Client: The target is a DUF3168 domain-containing protein from Trueperella pyogenes, possibly a single domain of it: MFLINQLAPHAGVPVSGDVPKERPEFFVTVERTGGPQDRFMDRGTYAVQAWAPSRAQAAHLIDKINRLIENLAPHPRVVSAHVESTYNFPDPDIPGGRYQSTVTLTVHR

The starting design is a 63-residue minibinder: NEEEEEEEEQLSIALFFVEALAELMAAEAAEEAEEEEEGLIPLTFYIINGGKTIPIVIYIPAN

Folding the sequences together gives this model.
């Protein structure tokens, strides 16, 4: 869509399968957890996680992601996009911080 | 066949979600590019769908 997708690796260009074994310090996970569809719309519910080396950094990252989610509405395919909740969600087995947001995203099918 | 079509559509929508976020990040980065000293750093998104994990790397300005 944007010109940023013209070169690999590009800003905004997905590069599937090339992530090395080493875990990034900062990353985001996106997982659909449910939500209905009808003939015209998909009303997905998503768990969005921000991972960072510290709790404060994870909180900052999820705040940035949440702001962007709330600004998706101008996109022509997006009917609505909302962050329903956000909470501290540390993984006891992994050093660092994690926050999770519950997101509803309604898009045209 | 119907199950496969639904799974593929859900993955396609999750990809759209991440790509739309990347577009907003790129637009924000373009606004900040008035200072040409900023480099780009990778931010990895992992889409988790049907037991599969798909990595997507997006480059954003260092804050």
């Amino acid at each position: 869509m944007f010109l940023i997708n013209q070169l690999a690796p590009h800003a905004g260009v997905p590069v599937s399968g090339d992530v090395p074994k080493e875990r990034p310090e900062f990353f985001v996970t996106v997982e659909r957890t449910g939500g209905p569809q009808d003939r015209f719309m998909d009303r997905g519910t998503y768990a969005v996680q921000a991972w960072a080396p510290s709790r404060a950094q994870a909180a900052h990252l999820i705040d940035k992601i949440n702001r962007l989610i709330e600004n998706l509405a101008p996109h022509p395919r997006v009917v609505s996009a909302h962050v329903e909740s956000t909470y501290n969600f540390p993984d006891p087995d992994i050093p660092g911080g994690r926050y999770q947001s519950t997101v509803t995203l309604t898009v045209h099918r | 066949n119907e199950e496969e079509e639904e799974e593929e559509e859900q993955l396609s929508i999750a990809l759209f979600f991440v790509e739309a976020l990347a577009e907003l990040m790129a637009a924000e980065a373009a606004e900040e590019a008035e200072e040409e000293e900023e480099g780009l750093i990778p931010l990895t998104f992992y889409i988790i769908n049907g037991g599969k994990t798909i990595p997507i790397v997006i480059y954003i300005p260092a804050n």

What is the site like?

Consultant: All structures and outcomes here are computed, and none is measured. The binder's helix lies against a hydrophobic patch that includes target L68, I69, L72 and L105, bordered by target R67, R77 and R109. The binder's first strand pairs with the target's backbone at V28 and V30.

Client: The first trial is F16V+F45P+I54E. Binder F16 rests against target H75, R77, V78 and V107, F45 meets target V28 and I65, and I54 has no steady partner. What happens?

Consultant: It underperforms the start in silico by a wide margin, and no binding arrangement is predicted with confidence. Proline lacks a backbone NH and may distort the pairing strand, but the three changes cannot be separated. The start remains the reference, meaning the best design so far.

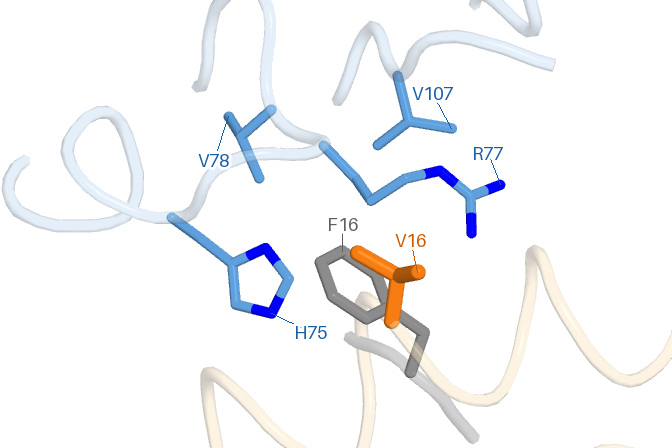
Binder F16V is shown near target H75, R77, V78 and V107, with the old side chain gray, the new one orange and target residues blue. Here and below, any dashes link polar atoms that lie close in one sampled model; the discussion ignores those that don't recur across predictions.

Client: What about E6R+F16E+L24M? Binder E6 has no steady contact, F16 sits by target R77 and its neighbors, and L24 touches target L68 and N71.

Consultant: The predicted effect is positive, so all three changes enter the reference. E16 forms a salt bridge with target R77, M24 keeps leucine's partners, and R6 only grazes target Q37. Charge pairing at the patch's rim is a plausible reason, though no change is isolated.

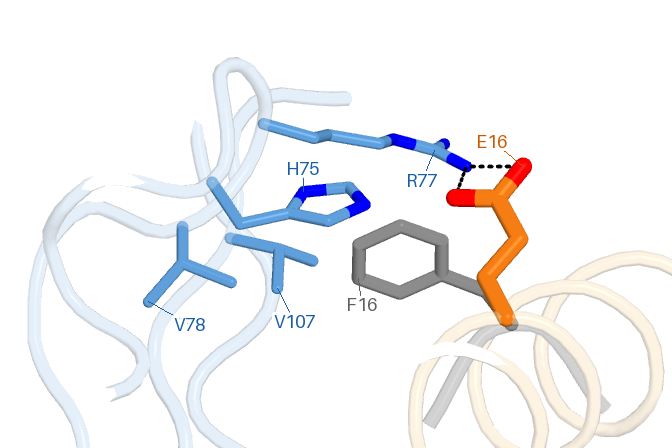
Binder F16E is shown with target H75, R77, V78 and V107.

Client: And L43I? Binder L43 nestles against target F26, F27 and L61.

Consultant: It underperforms the reference in silico. I43 retains only target F26. Isoleucine branches closer to the backbone, which probably fits this hydrophobic spot less well.

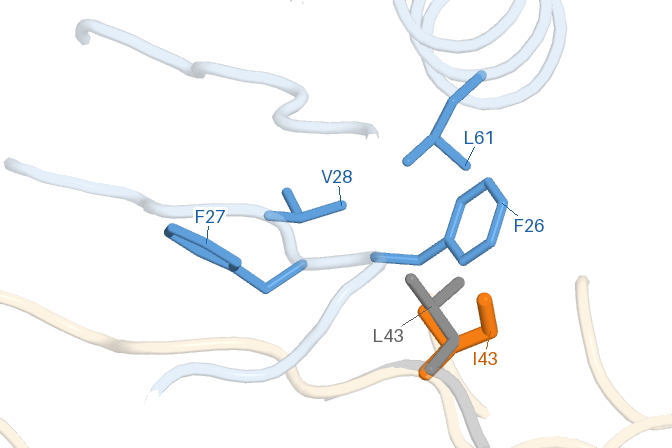
Binder L43I is shown with target F26, F27, V28 and L61.

Client: How does P42L fare? Binder P42 just brushes target F26.

Consultant: Its predicted effect is negative. Leucine makes the same faint contact, so the contacts do not explain the loss.

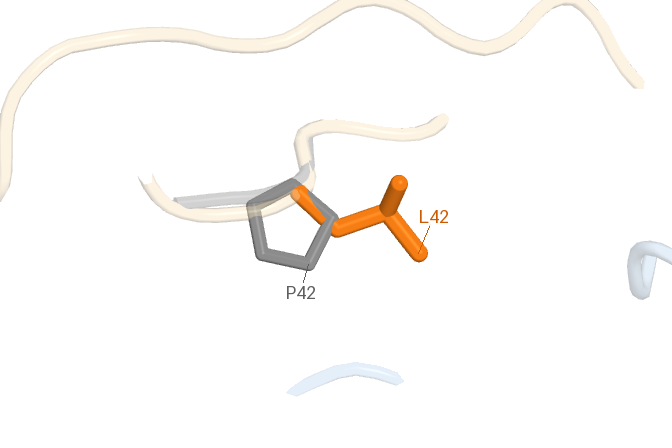
Binder P42L is shown, with no target residue close enough to draw.

Client: What does Y59L do? Binder Y59, on the second strand, lightly touches target A8.

Consultant: It comes out about level with the reference in silico and is not kept. L59 skims target L7, suggesting one marginal contact replaces another.

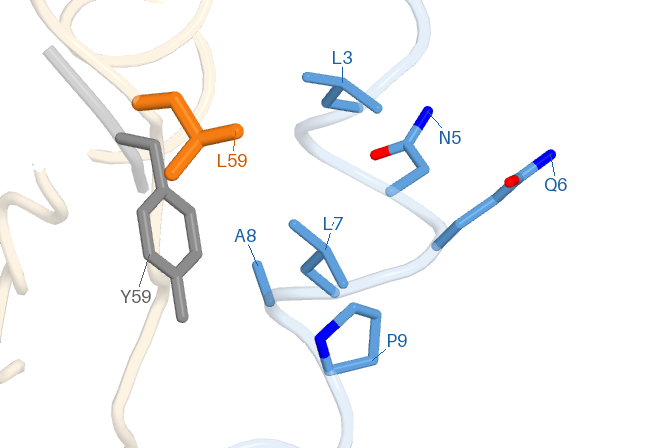
Binder Y59L is shown near target L7, A8 and P9.

Client: Next is N1S+L43V+I48K. Binder N1 has no stable contact, and L43 meets target F26, F27 and L61. I48 lies against target T29 and E31, with a backbone hydrogen bond to V30.

Consultant: The predicted effect is strongly negative. K48 preserves those contacts and S1 stays free, while V43 holds only target F26. That makes position 43 a suspect, although this trial alone cannot assign blame.

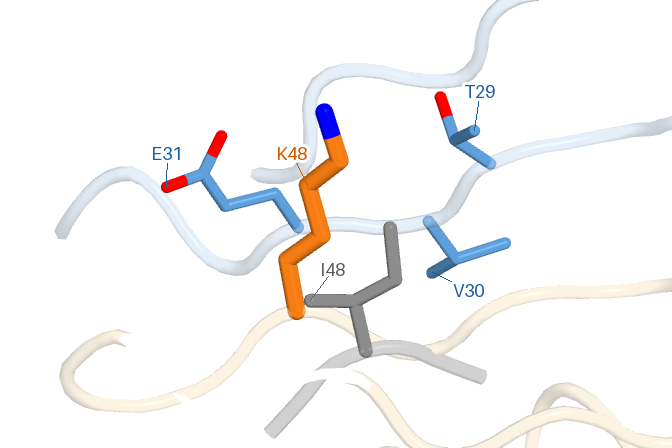
Binder I48K is shown with target T29, V30 and E31.

Client: What of F17H+M25Q+I48R? Binder F17 sits among target V30, Y46, I69, L72 and L105. M25 touches target K64 and L68, and I48 lies along target T29 to E31.

Consultant: This trial underperforms the reference heavily in silico, and the binder cannot be placed reliably. Making three hydrophobic interface residues polar or charged may remove too much nonpolar packing at once.

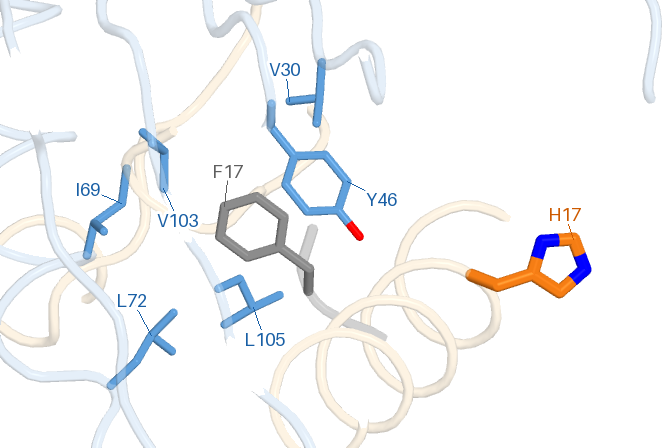
Binder F17H, laid onto the earlier design's pose, is shown with target V30, Y46, I69, L72, V103 and L105.

Client: And Y46M? The binder's Y46 contacts target P20, P24, F27 and T29, and its backbone bonds to target V28 and V30.

Consultant: The predicted effect is roughly neutral, and the reference stays. Methionine keeps all those contacts, so the aromatic ring and hydroxyl seem dispensable.

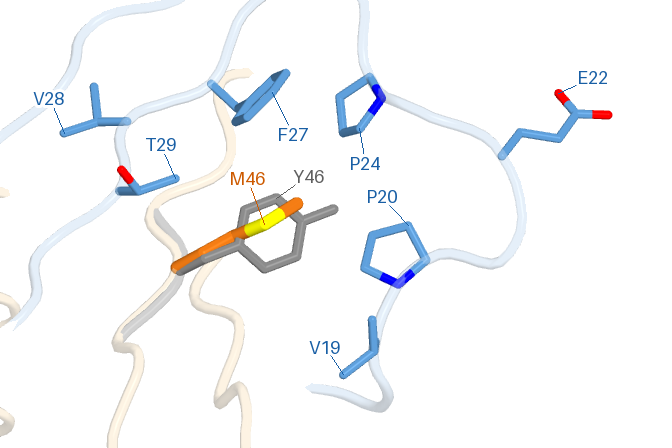
Binder Y46M is shown near target P20, P24, F27 and T29.

Client: How about E9S+I13L+I47G? Binder E9 has a hydrogen bond to target Q37 and a salt bridge with R109. I13 meets target D42 and V107, while I47 grazes target V30.

Consultant: It greatly underperforms the reference in silico. S9 has just a hydrogen bond to target R109, and L13 and G47 keep their predecessors' partners. Binder L21 loses target L68 and L72. The missing salt bridge could matter, as could a flexible glycine in the strand.

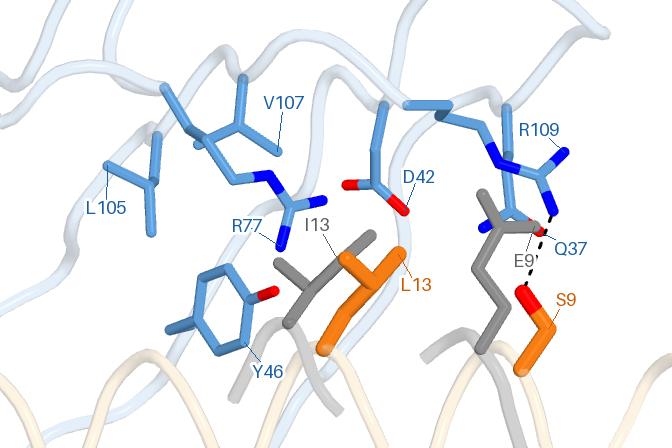
Binder I13L+E9S is shown near target Q37, D42, V107 and R109.

Client: What does L43V do alone, where leucine touches target F26, F27 and L61?

Consultant: The predicted effect is large and negative. V43 makes only glancing contact with target F26, F27 and V28, and loses L61. Valine is probably too short to fill the space. This change could by itself account for the result of N1S+L43V+I48K.

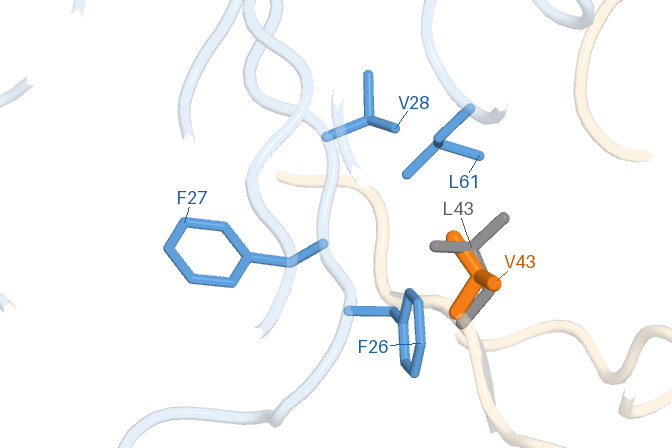
Binder L43V is shown with target F26, F27, V28 and L61.

Client: Next is E9L+E16D+F45L. Binder E9 engages target Q37 and R109, E16 pairs with target R77, and F45 rests on target V28.

Consultant: In silico, it underperforms the reference. L9 touches target R109 without a charge to pair, D16 keeps its salt bridge but loses its packing, and L45 hardly reaches target V28. Any of these losses may contribute.

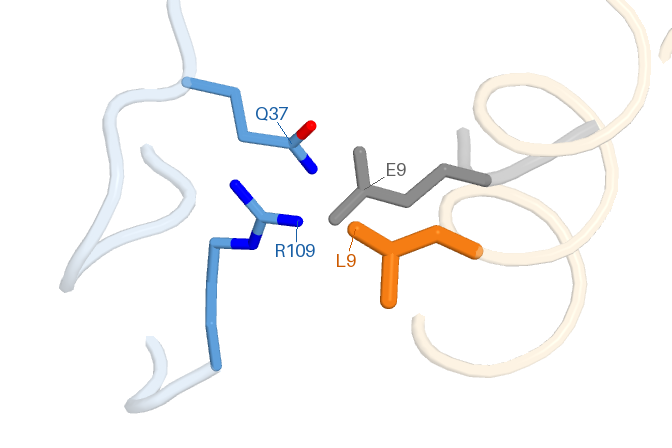
Binder E9L is shown with target Q37 and R109.

Client: And Q10T+E32D+L43P? Binder Q10 lies against target R32, E32 brushes target K64, and L43 meets target F26, F27 and L61.

Consultant: Here the predicted effect is strongly negative. T10 and P43 keep those partners, P43 adds target V28, and D32 gains a salt bridge with target K64. But the binder shifts, separating E9 from target Q37 and L21 from target L72. Proline may strain the strand, and new local contacts need not mean a better overall fit.

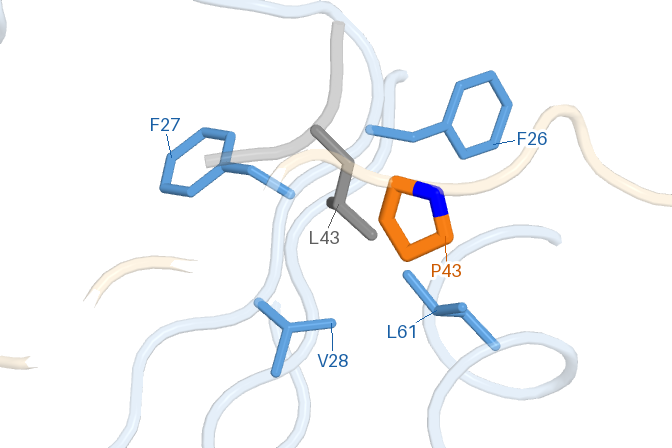
Binder L43P is shown with target F26, F27, V28 and L61.

Client: What happens with I47K? Binder I47 has only a faint contact with target V30.

Consultant: It underperforms the reference by a large margin in silico. K47 still grazes target V30, but binder E9 loses target Q37 and L21 loses target L72. Isoleucine may support the binder's own fold, which would also fit the poor result of the trial containing I47G.

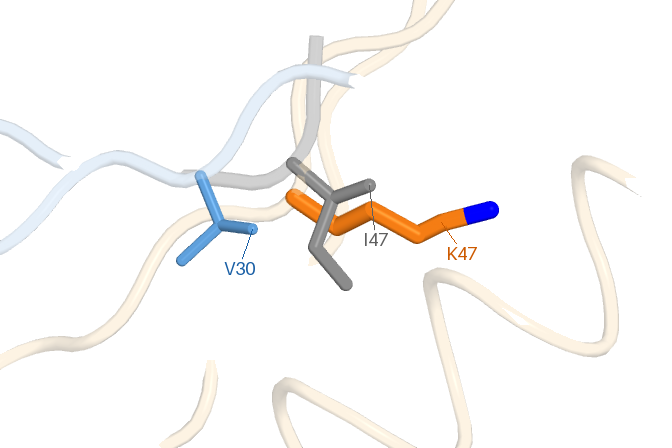
Binder I47K is shown with target V30.

Client: How does T44V do? Binder T44 makes a backbone hydrogen bond with target V28.

Consultant: It outperforms the reference in silico and is carried forward. V44 keeps that bond, adds one to target F26 and sits against target P24. Binder A26 also gains target G12, and L40 gains target H10 and A11. Valine suits strands and may prefer these nonpolar surroundings. However, T44 reaches P24 and F26 in some losing variants, so those contacts are not a full explanation.

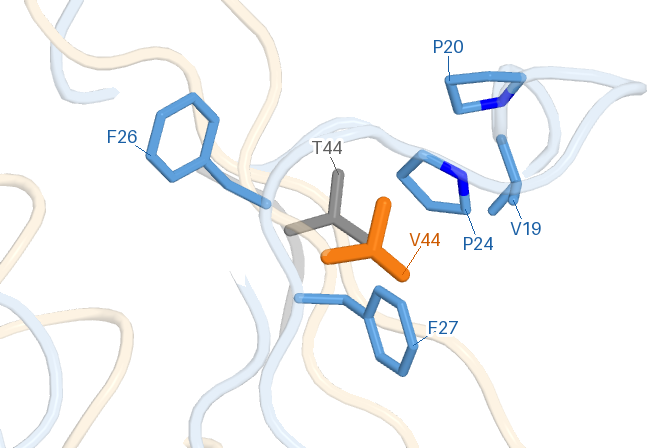
Binder T44V is shown with target V19, P20, P24, F26 and F27.

Client: What about A26E+L43V+V44T? Binder A26 touches target G12, and L43 meets target F26, F27 and L61. V44 contacts target P24 and bonds to F26 and V28.

Consultant: Against the new reference, the predicted effect is strongly negative. E26 has no steady partner, V43 retains only target F26, and T44 keeps valine's contacts. Binder L40 loses target H10 and A11. The single changes already favor L43 and V44, so the role of A26E is unclear.

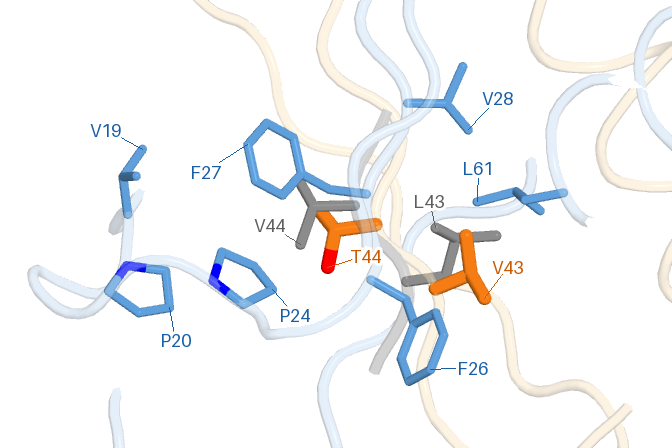
Binder V44T+L43V is shown near target P24, F26, F27, V28 and L61.

Client: And F17A? Binder F17 is surrounded by target V30, Y46, I69, L72 and L105.

Consultant: It roughly ties with the reference in silico, and F17 stays. A17 only skims target L72 and L105, so the contacts do not explain this tolerance. It also cautions against blaming the loss of phenylalanine alone for the result of F17H+M25Q+I48R.

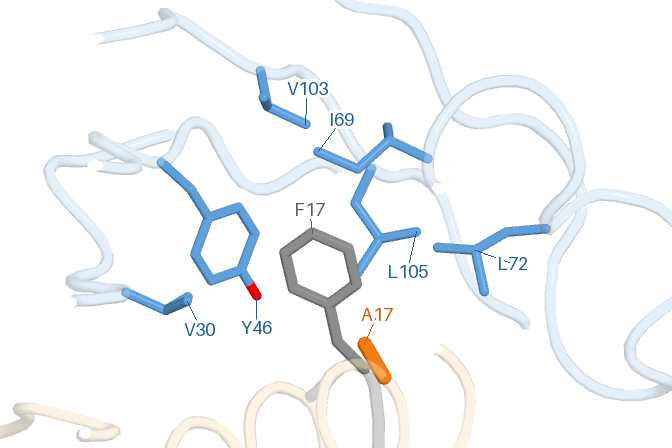
Binder F17A is shown with target V30, Y46, I69, L72, V103 and L105.

Client: Which design is best overall?

Consultant: The one carrying E6R+F16E+L24M+T44V. It far outperforms the start in silico, with a confidently predicted interface: NEEEEREEEQLSIALEFVEALAEMMAAEAAEEAEEEEEGLIPLVFYIINGGKTIPIVIYIPAN

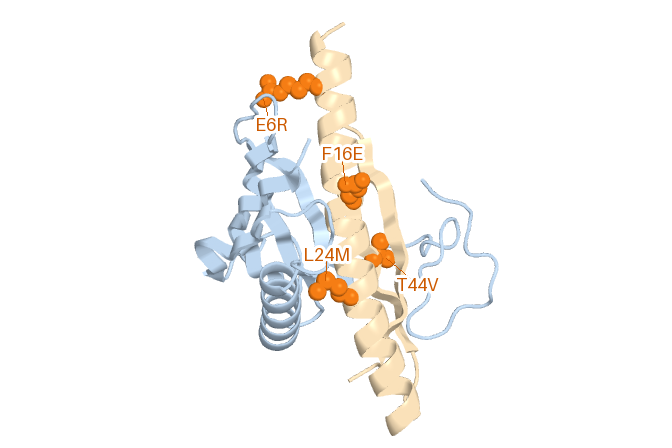
The whole final complex is shown with the target pale blue, the binder pale orange and side chains that differ from the start as orange spheres.

Client: What does this target want from a binder?

Consultant: The predictions favor a strand paired with target F26, V28 and V30. The clearest preferences are leucine at binder position 43, reaching target F26, F27 and L61, and valine over threonine at 44. Binder P42 and I47 are worth keeping despite scant target contact.

On the helix, the favored design sets hydrophobic L21, M24 and M25 around target L68, with acidic E9, E16 and E28 facing target R109, R77 and R67, though none of these is tested singly. Binder position 17 tolerates alanine, 46 methionine and 59 leucine.

The predictions argue against isoleucine or valine at 43, leucine at 42 and lysine at 47. With less certainty, because the changes come in groups, they also disfavor putting proline or glycine into the pairing strand, removing the charge at 9, or making several hydrophobic contacts polar together.